# Supplementary Note: Sequential Mutations in a Nanobody Against a RelE/ParE Family Toxin

The target is a type II toxin-antitoxin system RelE/ParE family toxin from Actinomycetota.

Target sequence, numbered from its first residue: MTADEPYQIVVARSAARAIAEELPEFVATAVVETITGPLLSDPRRLGAALRNELEGLWSLRRDAYRVVYRIDDARREVVVLRVGHRREVYRPA

Starting nanobody, numbered sequentially along the chain: QVQLVESGGGLVQAGGSLRLSCAASESISNFQAVGWFRQAPGPEREFVATILILVDIPYYRNSVKGRFTISRDNAKNTVYLQMNNMKPEDTAVYYCAAAERVHIRREEKFDYWGQGTQVTVSS

The two are predicted to dock like this:
């Protein structure tokens, strides 16, 4: 249970660029509302843990798009690493 | 009571630059979005630029992209609009607006508005 210590949000440069330039506006709005609010209250509930080569990362869904993030408990940060279409966002850079 | 005060407007020659400031009476981190809209003579305001405060993501009207830059200074509770390579079509009253929820372009979704500052670009 999150006990009054919400996480802070950090958005990697490439993820910020994707939100600004690559998402439909209604998806971008919903993503930003989610990652600045509910995600920070309970990041393990809102998303699903990833496996295999992406182990340690998490993903949440918005339509055909995904937000890939890491939870840093020591710093109390949620770090958004990638945002993109589900067909592309999990691929190695 | 939230107040937004614009400054930095004036007369500039085409190709010139101006920087607008929007000072808020409270912390800009209390808002989800702060943006600039403009109104030339005519029926409605048009979107110019918005910055999503908590994530620091900017959005621009296509006609100003590459020429205008929105930024903020949290310590001064101020949002800036740097306007470069200005054109006569940029002539308008510029308004600062803030929203408590995430909104980008739709003026009716912004909760607080300044009084406006005139920007005139001479050819």
């Amino acid at each position: 249970m999150t006990a009054d210590e919400p996480y802070q949000i950090v958005v990697a440069r490439s993820a910020a660029r994707a939100i600004a330039e690559e998402l439909p506006e209604f998806v971008a709005t919903a993503v930003v509302e989610t990652i600045t609010g509910p995600l920070l209250s309970d990041p393990r509930r809102l998303g699903a843990a990833l496996r295999n080569e992406l182990e340690g990362l998490w993903s949440l869904r918005r339509d055909a798009y995904r937000v890939v993030y890491r939870i840093d408990d020591a710093r109390r940060e949620v770090v958004v690493l990638r945002v993109g279409h589900r067909r592309e966002v999990y691929r190695p850079a | 009571q939230v107040q937004l005060v614009e400054s930095g407007g004036g007369l500039v020659q085409a190709g010139g630059s101006l920087r607008l400031s929007c000072a808020a009476s409270e912390s800009i981190s209390n808002f989800q979005a702060v943006g600039w809209f403009r109104q030339a003579p005519g029926p409605e305001r048009e979107f110019v630029a918005t910055i999503l405060i908590l994530v620091d993501i900017p959005y621009y009207r296509n006609s100003v992209k590459g020429r205008f830059t929105i930024s903020r200074d949290n310590a001064k509770n101020t949002v800036y609009l740097q306007m470069n390579n200005m054109k006569p079509e940029d002539t308008a009253v510029y308004y600062c607006a803030a929203a408590e929820r995430v909104h980008i372009r739709r003026e009716e979704k912004f909760d607080y508005w300044g009084q406006g500052t005139q920007v005139t670009v001479s050819s």

Both the complexes and the binding outcomes described here are computed from models, not measured in an experiment.

## 1. Valine 55 to threonine

The mutation is valine 55 to threonine, in CDR2, and the calculation strongly disfavors it. In the parent, here the starting design, Val55 packs against the target's Val11, on a strand, and its Val32 and Ile35, on a helix. With threonine the model no longer settles on a reliable placement, so there are no new contacts to compare. The two side chains are close in size, so the likely problem is polarity: threonine brings a hydroxyl into a nonpolar patch. The parent is unchanged.

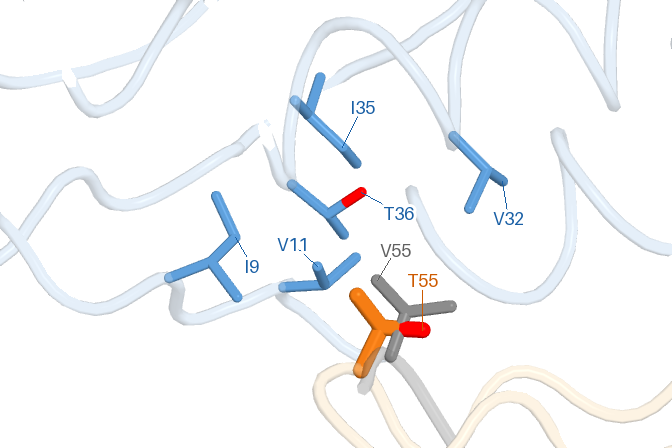
Close-up of valine 55 to threonine, with the old side chain in gray, the new one in orange and the target's Ile9, Val11, Val32, Ile35 and Thr36 in blue. In every panel, a dashed line is a polar contact in that particular model; the text goes by what most predictions agree on, which may be fewer bonds.

## 2. Arginine 101 to tyrosine

Arginine 101, in CDR3, mutates to tyrosine. The change is predicted to diminish binding. Arg101 makes only a marginal contact with the target's Glu33, and Tyr101 makes no lasting contact with the target at all. The loss on paper is small, but it removes a positive charge from the neighborhood of an acid, which may be why the calculation prefers arginine. The parent stays as it is.

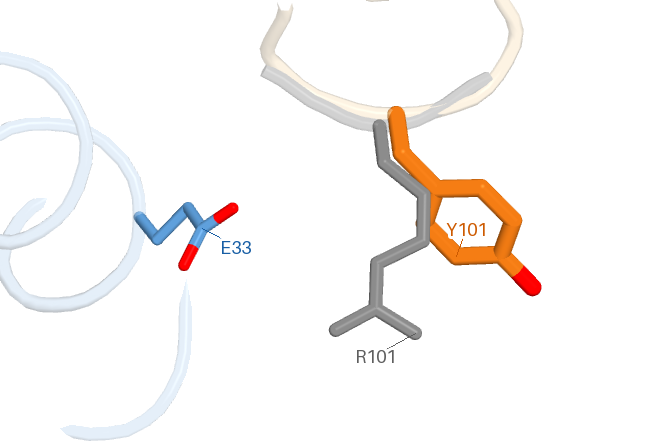
Close-up of arginine 101 to tyrosine, with the target's Glu33.

## 3. Tyrosine 59 to tryptophan

This mutation takes tyrosine 59, in CDR2, to tryptophan, and it is disfavored by the calculation. The parent's Tyr59 side chain hydrogen-bonds to the backbone of the target's Ile19 and packs on Ala20. Trp59 gives up that hydrogen bond and lies against Ile19 and Ala28 instead. Nearby, the binder's Val55 loses its packing on the target's Val32 and Ile35. Tryptophan's size probably forces this rearrangement. The parent carries on without it.

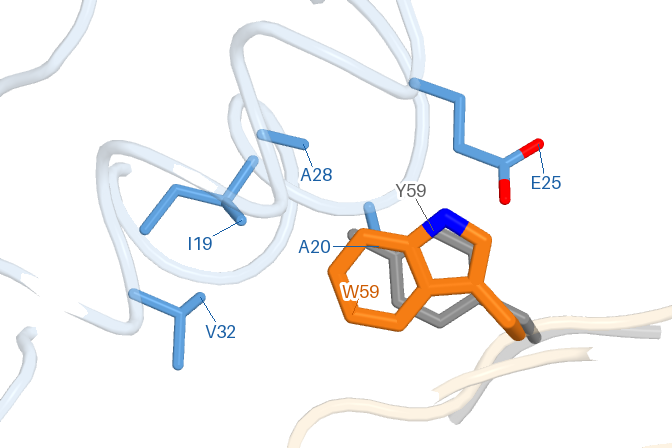
Close-up of tyrosine 59 to tryptophan, with the target's Ile19, Ala20, Glu25, Ala28 and Val32.

## 4. Valine 102 to arginine

Here valine 102, in CDR3, becomes arginine, a change predicted to diminish binding by a large margin. Val102 packs against the target's Thr29, Val32 and Glu33 along one helix. The arginine variant has no dependable modeled placement, so its contacts cannot be read. Although Glu33 could in principle attract a positive charge, a long charged side chain is probably a poor substitute for a compact nonpolar one beside Val32. The parent remains the starting design.

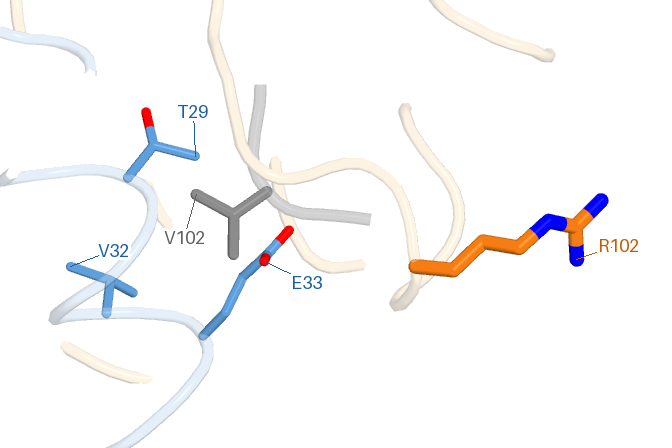
Close-up of valine 102 to arginine, laid onto the earlier design's pose, with the target's Thr29, Val32 and Glu33.

## 5. Proline 58 to threonine and tyrosine 59 to phenylalanine

Two neighboring CDR2 mutations are made together: proline 58 to threonine and tyrosine 59 to phenylalanine. The pair is favored by the calculation, and both become part of the parent. Residue 58 grazes the target's Ala20 before and after. Phe59 loses tyrosine's hydrogen bond to the Ile19 backbone but packs on both Ile19 and Ala20. Val55 again loses Val32 and Ile35, as it does with Trp59, so that loss alone does not decide the outcome. A nonpolar ring may suit these nonpolar neighbors, though the two mutations are not separated.

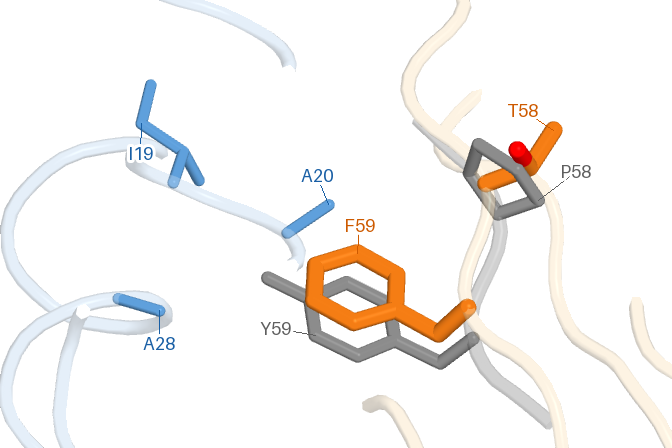
Close-up of tyrosine 59 to phenylalanine and proline 58 to threonine, with the target's Ile19, Ala20 and Ala28.

## 6. Valine 102 to histidine and isoleucine 104 to leucine

Valine 102 to histidine and isoleucine 104 to leucine, both in CDR3, are tried as a pair. Together they are strongly disfavored by the calculation. His102 keeps the target's Val32 but exchanges Thr29 and Glu33 for Thr36, while Leu104 moves from Glu25 to Ala28. Elsewhere, the binder's Ile57 no longer packs on Ala20, and Arg105 loses its salt bridge with Glu25. The loss of that charge pairing is a reasonable explanation, but this trial cannot say which mutation causes it. The parent keeps Val102 and Ile104.

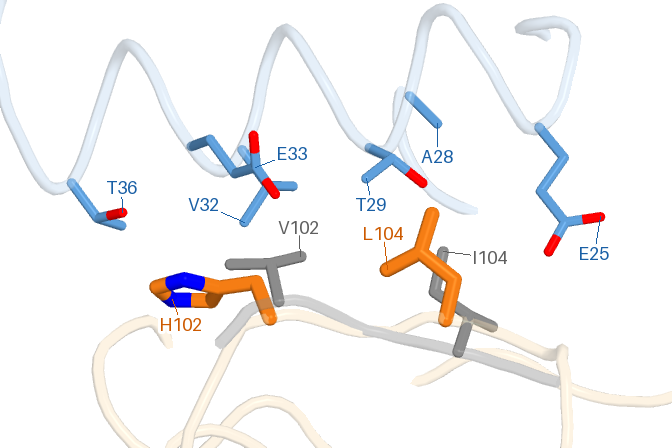
Close-up of valine 102 to histidine and isoleucine 104 to leucine, with the target's Glu25, Ala28, Thr29, Val32, Glu33 and Thr36.

## 7. Phenylalanine 59 to valine

Position 59 changes again, from phenylalanine to valine. The calculation favors the mutation, and Val59 joins Thr58 in the parent. The smaller side chain retains Ala20 but gives up Ile19, and Ile57 loses its own contact with Ala20. In exchange, CDR3 gains two hydrogen bonds: one from the backbone of Ile104 to the target's Glu25, and one from the side chain of Arg105 to the backbone of Ala20. A smaller nonpolar residue at 59 may let CDR3 engage the helix more fully.

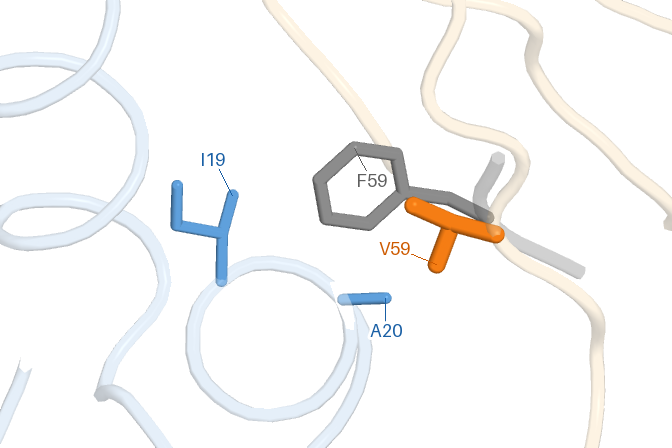
Close-up of phenylalanine 59 to valine, with the target's Ile19 and Ala20.

## 8. Valine 59 to glycine

Valine 59 is now cut back to glycine, and binding is predicted to diminish sharply. Val59 packs on the target's Ala20. Glycine has no side chain to do so, and the modeled complex loses its reliable placement. The simplest inference is that position 59 needs some nonpolar bulk, even if it does not need an aromatic ring. Val59 stays in the parent.

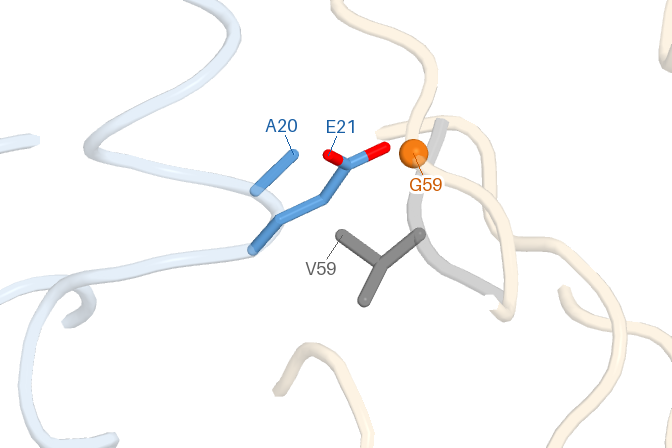
Close-up of valine 59 to glycine, with the target's Ala20 and Glu21.

## 9. Valine 55 to tryptophan

Valine 55 is replaced by tryptophan, which the calculation disfavors by a wide margin. In the current parent, Val55 packs on the target's Val11 and Val32. No trustworthy placement emerges for the tryptophan variant, so its contacts remain unknown. Tryptophan is nonpolar enough for the patch, which leaves its bulk as the probable difficulty. The parent retains valine.

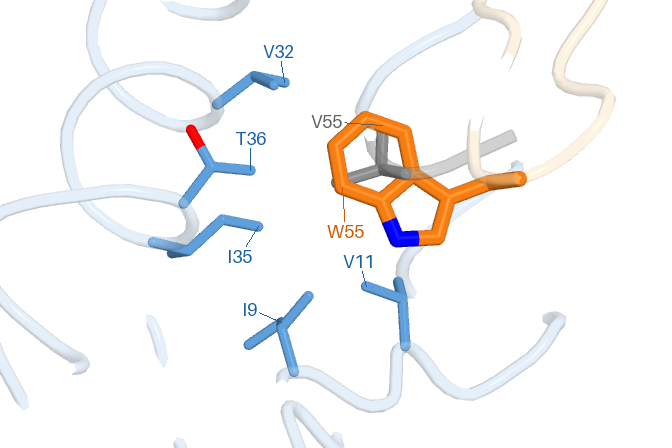
Close-up of valine 55 to tryptophan, with the target's Ile9, Val11, Val32, Ile35 and Thr36.

## 10. Isoleucine 104 to valine

Isoleucine 104 to valine trims one carbon from a CDR3 side chain, yet it is predicted to diminish binding greatly. The backbone of residue 104 still hydrogen-bonds to the target's Glu25, but the side chain no longer packs on that residue. Arg105 loses its packing on Glu25 as well. Valine is probably too short to fill the space that isoleucine occupies. Ile104 is retained in the parent.

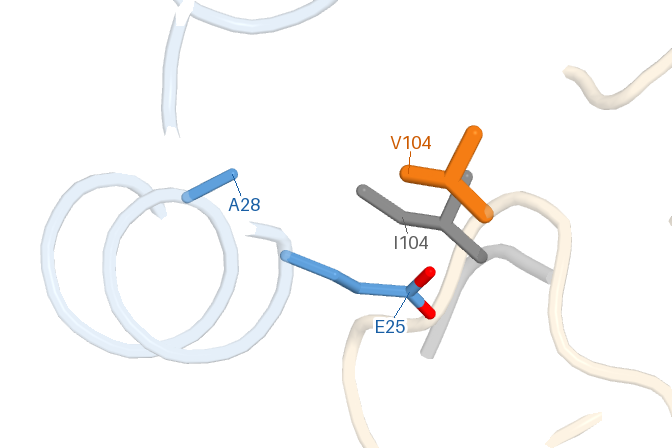
Close-up of isoleucine 104 to valine, with the target's Glu25 and Ala28.

## 11. Glutamine 32 to arginine

In CDR1, glutamine 32 mutates to arginine. This is strongly favored by the calculation, and Arg32 enters the parent beside Thr58 and Val59. Neither glutamine nor arginine makes a lasting contact with the target. The changes appear in CDR3, where the backbone of Val102 gains a hydrogen bond to the target's Glu33 and Ile104 now also packs on Thr29. How residue 32 would bring this about is not apparent from the contacts, so the size of the predicted gain remains unexplained.

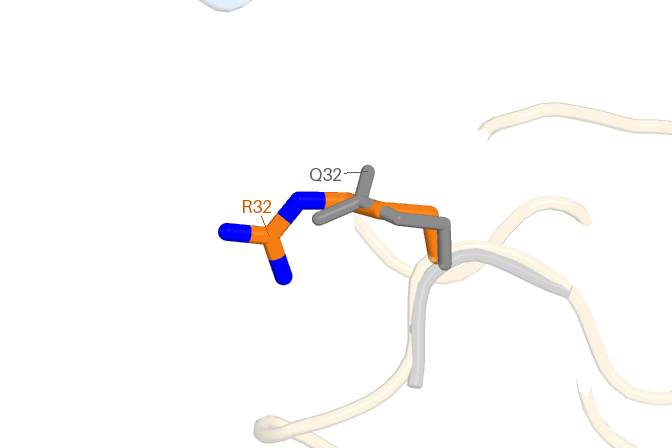
Close-up of glutamine 32 to arginine, with no target residue close enough to be drawn.

## 12. Isoleucine 57 to glutamine

Isoleucine 57, in CDR2, changes to glutamine, and the calculation disfavors it heavily. Ile57 packs on the target's Ala16 and Ile19, while Gln57 holds only Ala16. Val55 regains Val32, but this does not rescue the prediction. A polar amide probably makes a poor partner for the target's Ile19. The parent keeps Ile57.

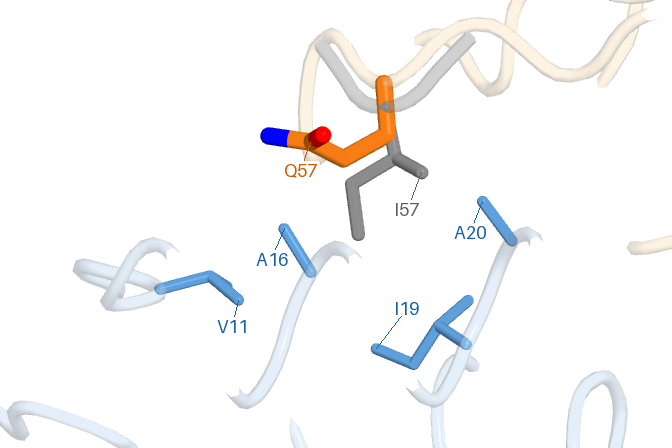
Close-up of isoleucine 57 to glutamine, with the target's Val11, Ala16, Ile19 and Ala20.

## 13. Isoleucine 104 to histidine

With isoleucine 104 changed to histidine, binding is predicted to diminish. His104 preserves the backbone hydrogen bond to the target's Glu25 and the packing on that residue, but it loses Thr29. Val102 loses its backbone hydrogen bond to Glu33, and the Arg105 side chain loses its hydrogen bond to the Ala20 backbone. Val55 gains Val32 in partial return. A polar ring seems less suited than a nonpolar side chain here. The parent is not altered.

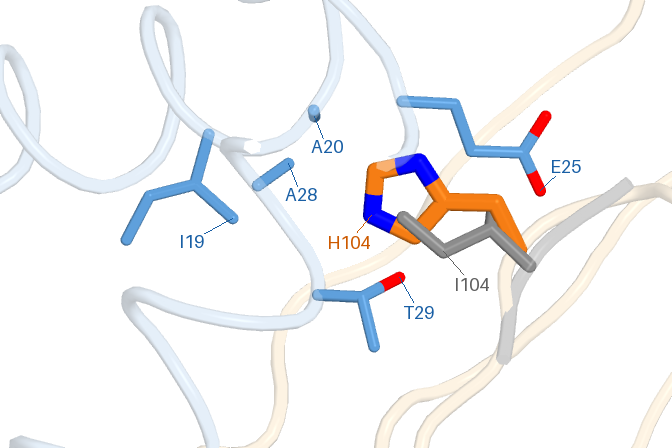
Close-up of isoleucine 104 to histidine, with the target's Ile19, Ala20, Glu25, Ala28 and Thr29.

## 14. Leucine 54 to glutamine and histidine 103 to alanine

This trial joins leucine 54 to glutamine, in CDR2, with histidine 103 to alanine, in CDR3. The calculation is close to neutral on the pair, and neither mutation is carried forward. Gln54 packs on the target's Thr36 just as Leu54 does, and glutamine may be tolerated because Thr36 is itself polar. Ala103 drops His103's marginal contacts with Glu25 and Thr29. Ile104 loses its backbone hydrogen bond to Glu25 and its packing on Thr29 but picks up Ala28, while Val55 gains Ile9.

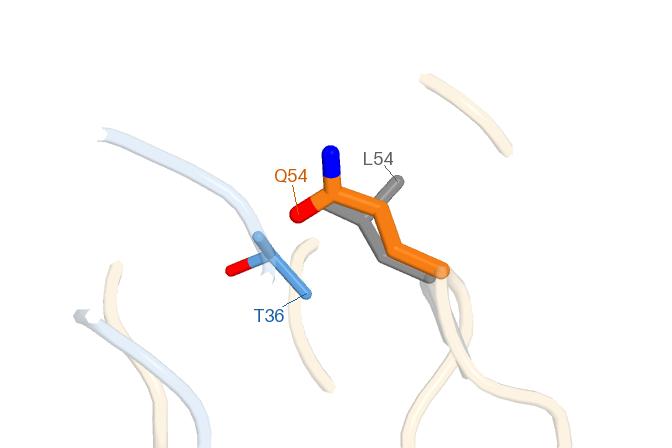
Close-up of leucine 54 to glutamine, with the target's Thr36.

## 15. Valine 55 to threonine and valine 59 to tyrosine

Two CDR2 mutations come together, valine 55 to threonine and valine 59 to tyrosine, and the combination is predicted to diminish binding severely. Thr55 still packs on the target's Val11. Tyr59 packs on Ala20 and restores the side-chain hydrogen bond to the Ile19 backbone, and Ile57 regains Ala20. Against this, Ile104 loses its backbone hydrogen bond to Glu25 and its packing on Thr29, and Arg105 loses its hydrogen bond to the Ala20 backbone. These CDR3 losses may outweigh the gains. Threonine 55 is also strongly disfavored alone in the starting design, but the shares are not separated here. The parent keeps both valines.

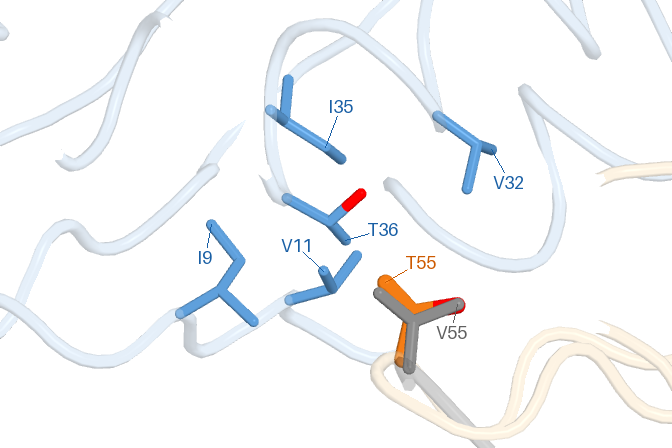
Close-up of valine 55 to threonine, with the target's Ile9, Val11, Val32, Ile35 and Thr36.

## 16. Valine 55 to tyrosine

Valine 55 to tyrosine is disfavored by the calculation. Val55 packs on the target's Val11, whereas Tyr55 reaches Ile9 and Thr36. The nanobody also sits differently on the target in this model, so a contact-by-contact comparison is only a rough guide. Tyrosine's larger size may be what displaces it. Valine remains in the parent.

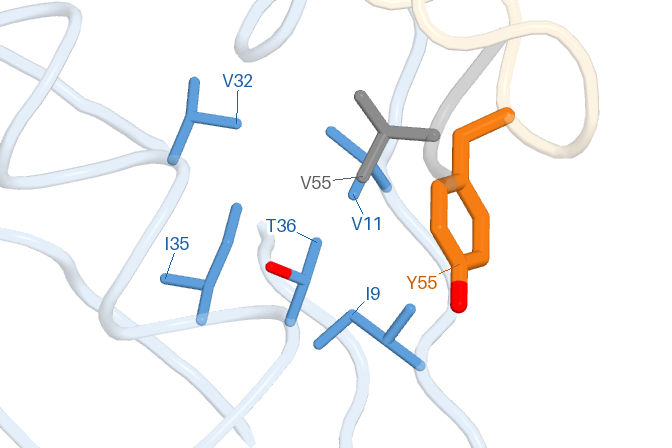
Close-up of valine 55 to tyrosine, with the target's Ile9, Val11, Val32, Ile35 and Thr36.

## 17. Arginine 105 to asparagine

Arginine 105, in CDR3, becomes asparagine, and a large drop in binding is predicted. The Arg105 side chain forms a salt bridge with the target's Glu25 and a hydrogen bond to the Ala20 backbone, while its own backbone also hydrogen-bonds to Glu25. Asn105 keeps only packing on Glu25. Val102 and Ile104 lose their backbone hydrogen bonds too, and Ile104 loses Thr29. Asparagine is shorter and uncharged, so it cannot replace the salt bridge. Arg105 stays in the parent.

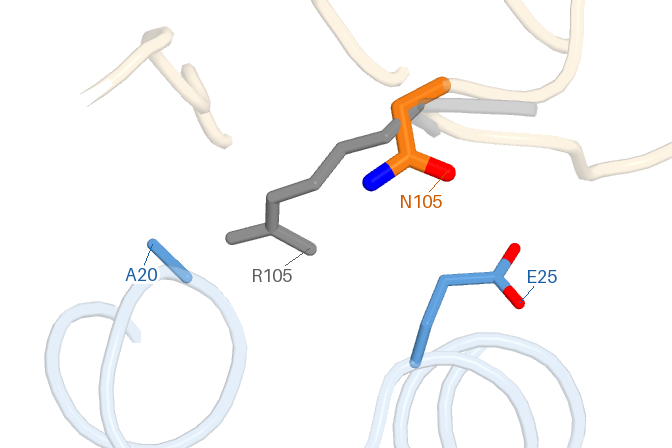
Close-up of arginine 105 to asparagine, with the target's Ala20 and Glu25.

## 18. Isoleucine 57 to methionine and isoleucine 104 to valine

Isoleucine 57 to methionine is paired with isoleucine 104 to valine, and the calculation strongly disfavors the result. Met57 keeps the target's Ala16 and Ile19 and adds Val11, but Val104 leaves Glu25 and Thr29 for Ala20. The whole pose shifts. Arg32 gains a salt bridge with Glu33, while Lys65, in the framework, loses one with Glu21; Val55 and Val59 lose Val11 and Ala20. Valine 104 is strongly disfavored alone in an earlier parent, so it may contribute, but methionine's effect is not isolated. The parent is unchanged.

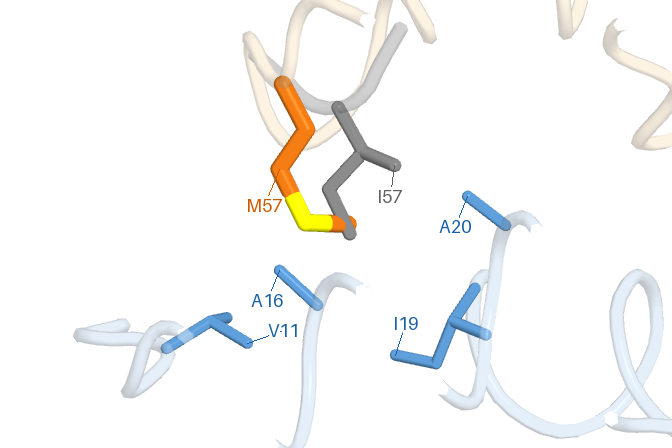
Close-up of isoleucine 57 to methionine, with the target's Val11, Ala16, Ile19 and Ala20.

## 19. Isoleucine 104 to leucine

Isoleucine 104 to leucine leaves predicted binding essentially level, and the parent keeps isoleucine. Leu104 maintains the backbone hydrogen bond to the target's Glu25 and the packing on it, exchanging Thr29 for Ala28. Val102 loses its backbone hydrogen bond to Glu33. Leucine is as large and nonpolar as isoleucine, which probably explains the near-equivalence.

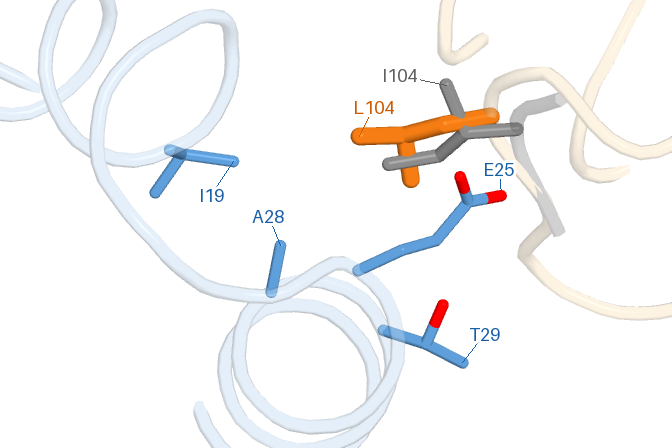
Close-up of isoleucine 104 to leucine, with the target's Ile19, Glu25, Ala28 and Thr29.

## Final design

The best design overall is the parent established by glutamine 32 to arginine. It differs from the start by Arg32, Thr58 and Val59, and its binding is predicted to be far stronger.

Final sequence: QVQLVESGGGLVQAGGSLRLSCAASESISNFRAVGWFRQAPGPEREFVATILILVDITVYRNSVKGRFTISRDNAKNTVYLQMNNMKPEDTAVYYCAAAERVHIRREEKFDYWGQGTQVTVSS

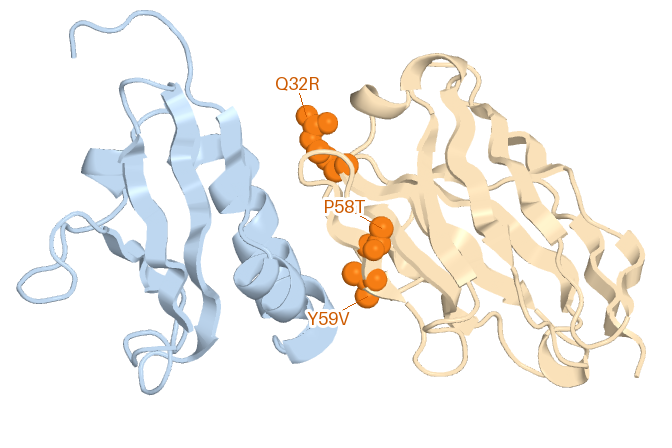
The whole final complex, with the target in pale blue, the binder in pale orange and the side chains that differ from the start as orange spheres.

## What this target wants from a binder

The predictions favor a nonpolar CDR2 surface joined to a CDR3 that combines nonpolar packing with one well-placed positive charge. At 55, valine is preferred against the target's Val11; threonine, tryptophan and tyrosine are all disfavored. Isoleucine suits position 57, beside Ala16 and Ile19, and glutamine does not. Position 59 favors a modest nonpolar side chain over Ala20: valine improves on phenylalanine, while glycine is too little and tryptophan appears too much.

In CDR3, Arg105 is central through its salt bridge with Glu25. Position 104 wants the full size of isoleucine or leucine, not valine or histidine. Valine is the safest choice at 102, since arginine is strongly disfavored and histidine fares badly in a pair whose other member, leucine 104, is nearly neutral in a later parent. Arg101 is also worth keeping.

Position 54 seems more forgiving, though glutamine there is tested only alongside alanine 103. Arg32 brings a large predicted gain that the contacts do not explain, and the contribution of Thr58 is never separated from that of phenylalanine 59. The predictions advise against polar replacements in the nonpolar patch, oversized residues at 55 and 59, and any loss of the charge that meets Glu25.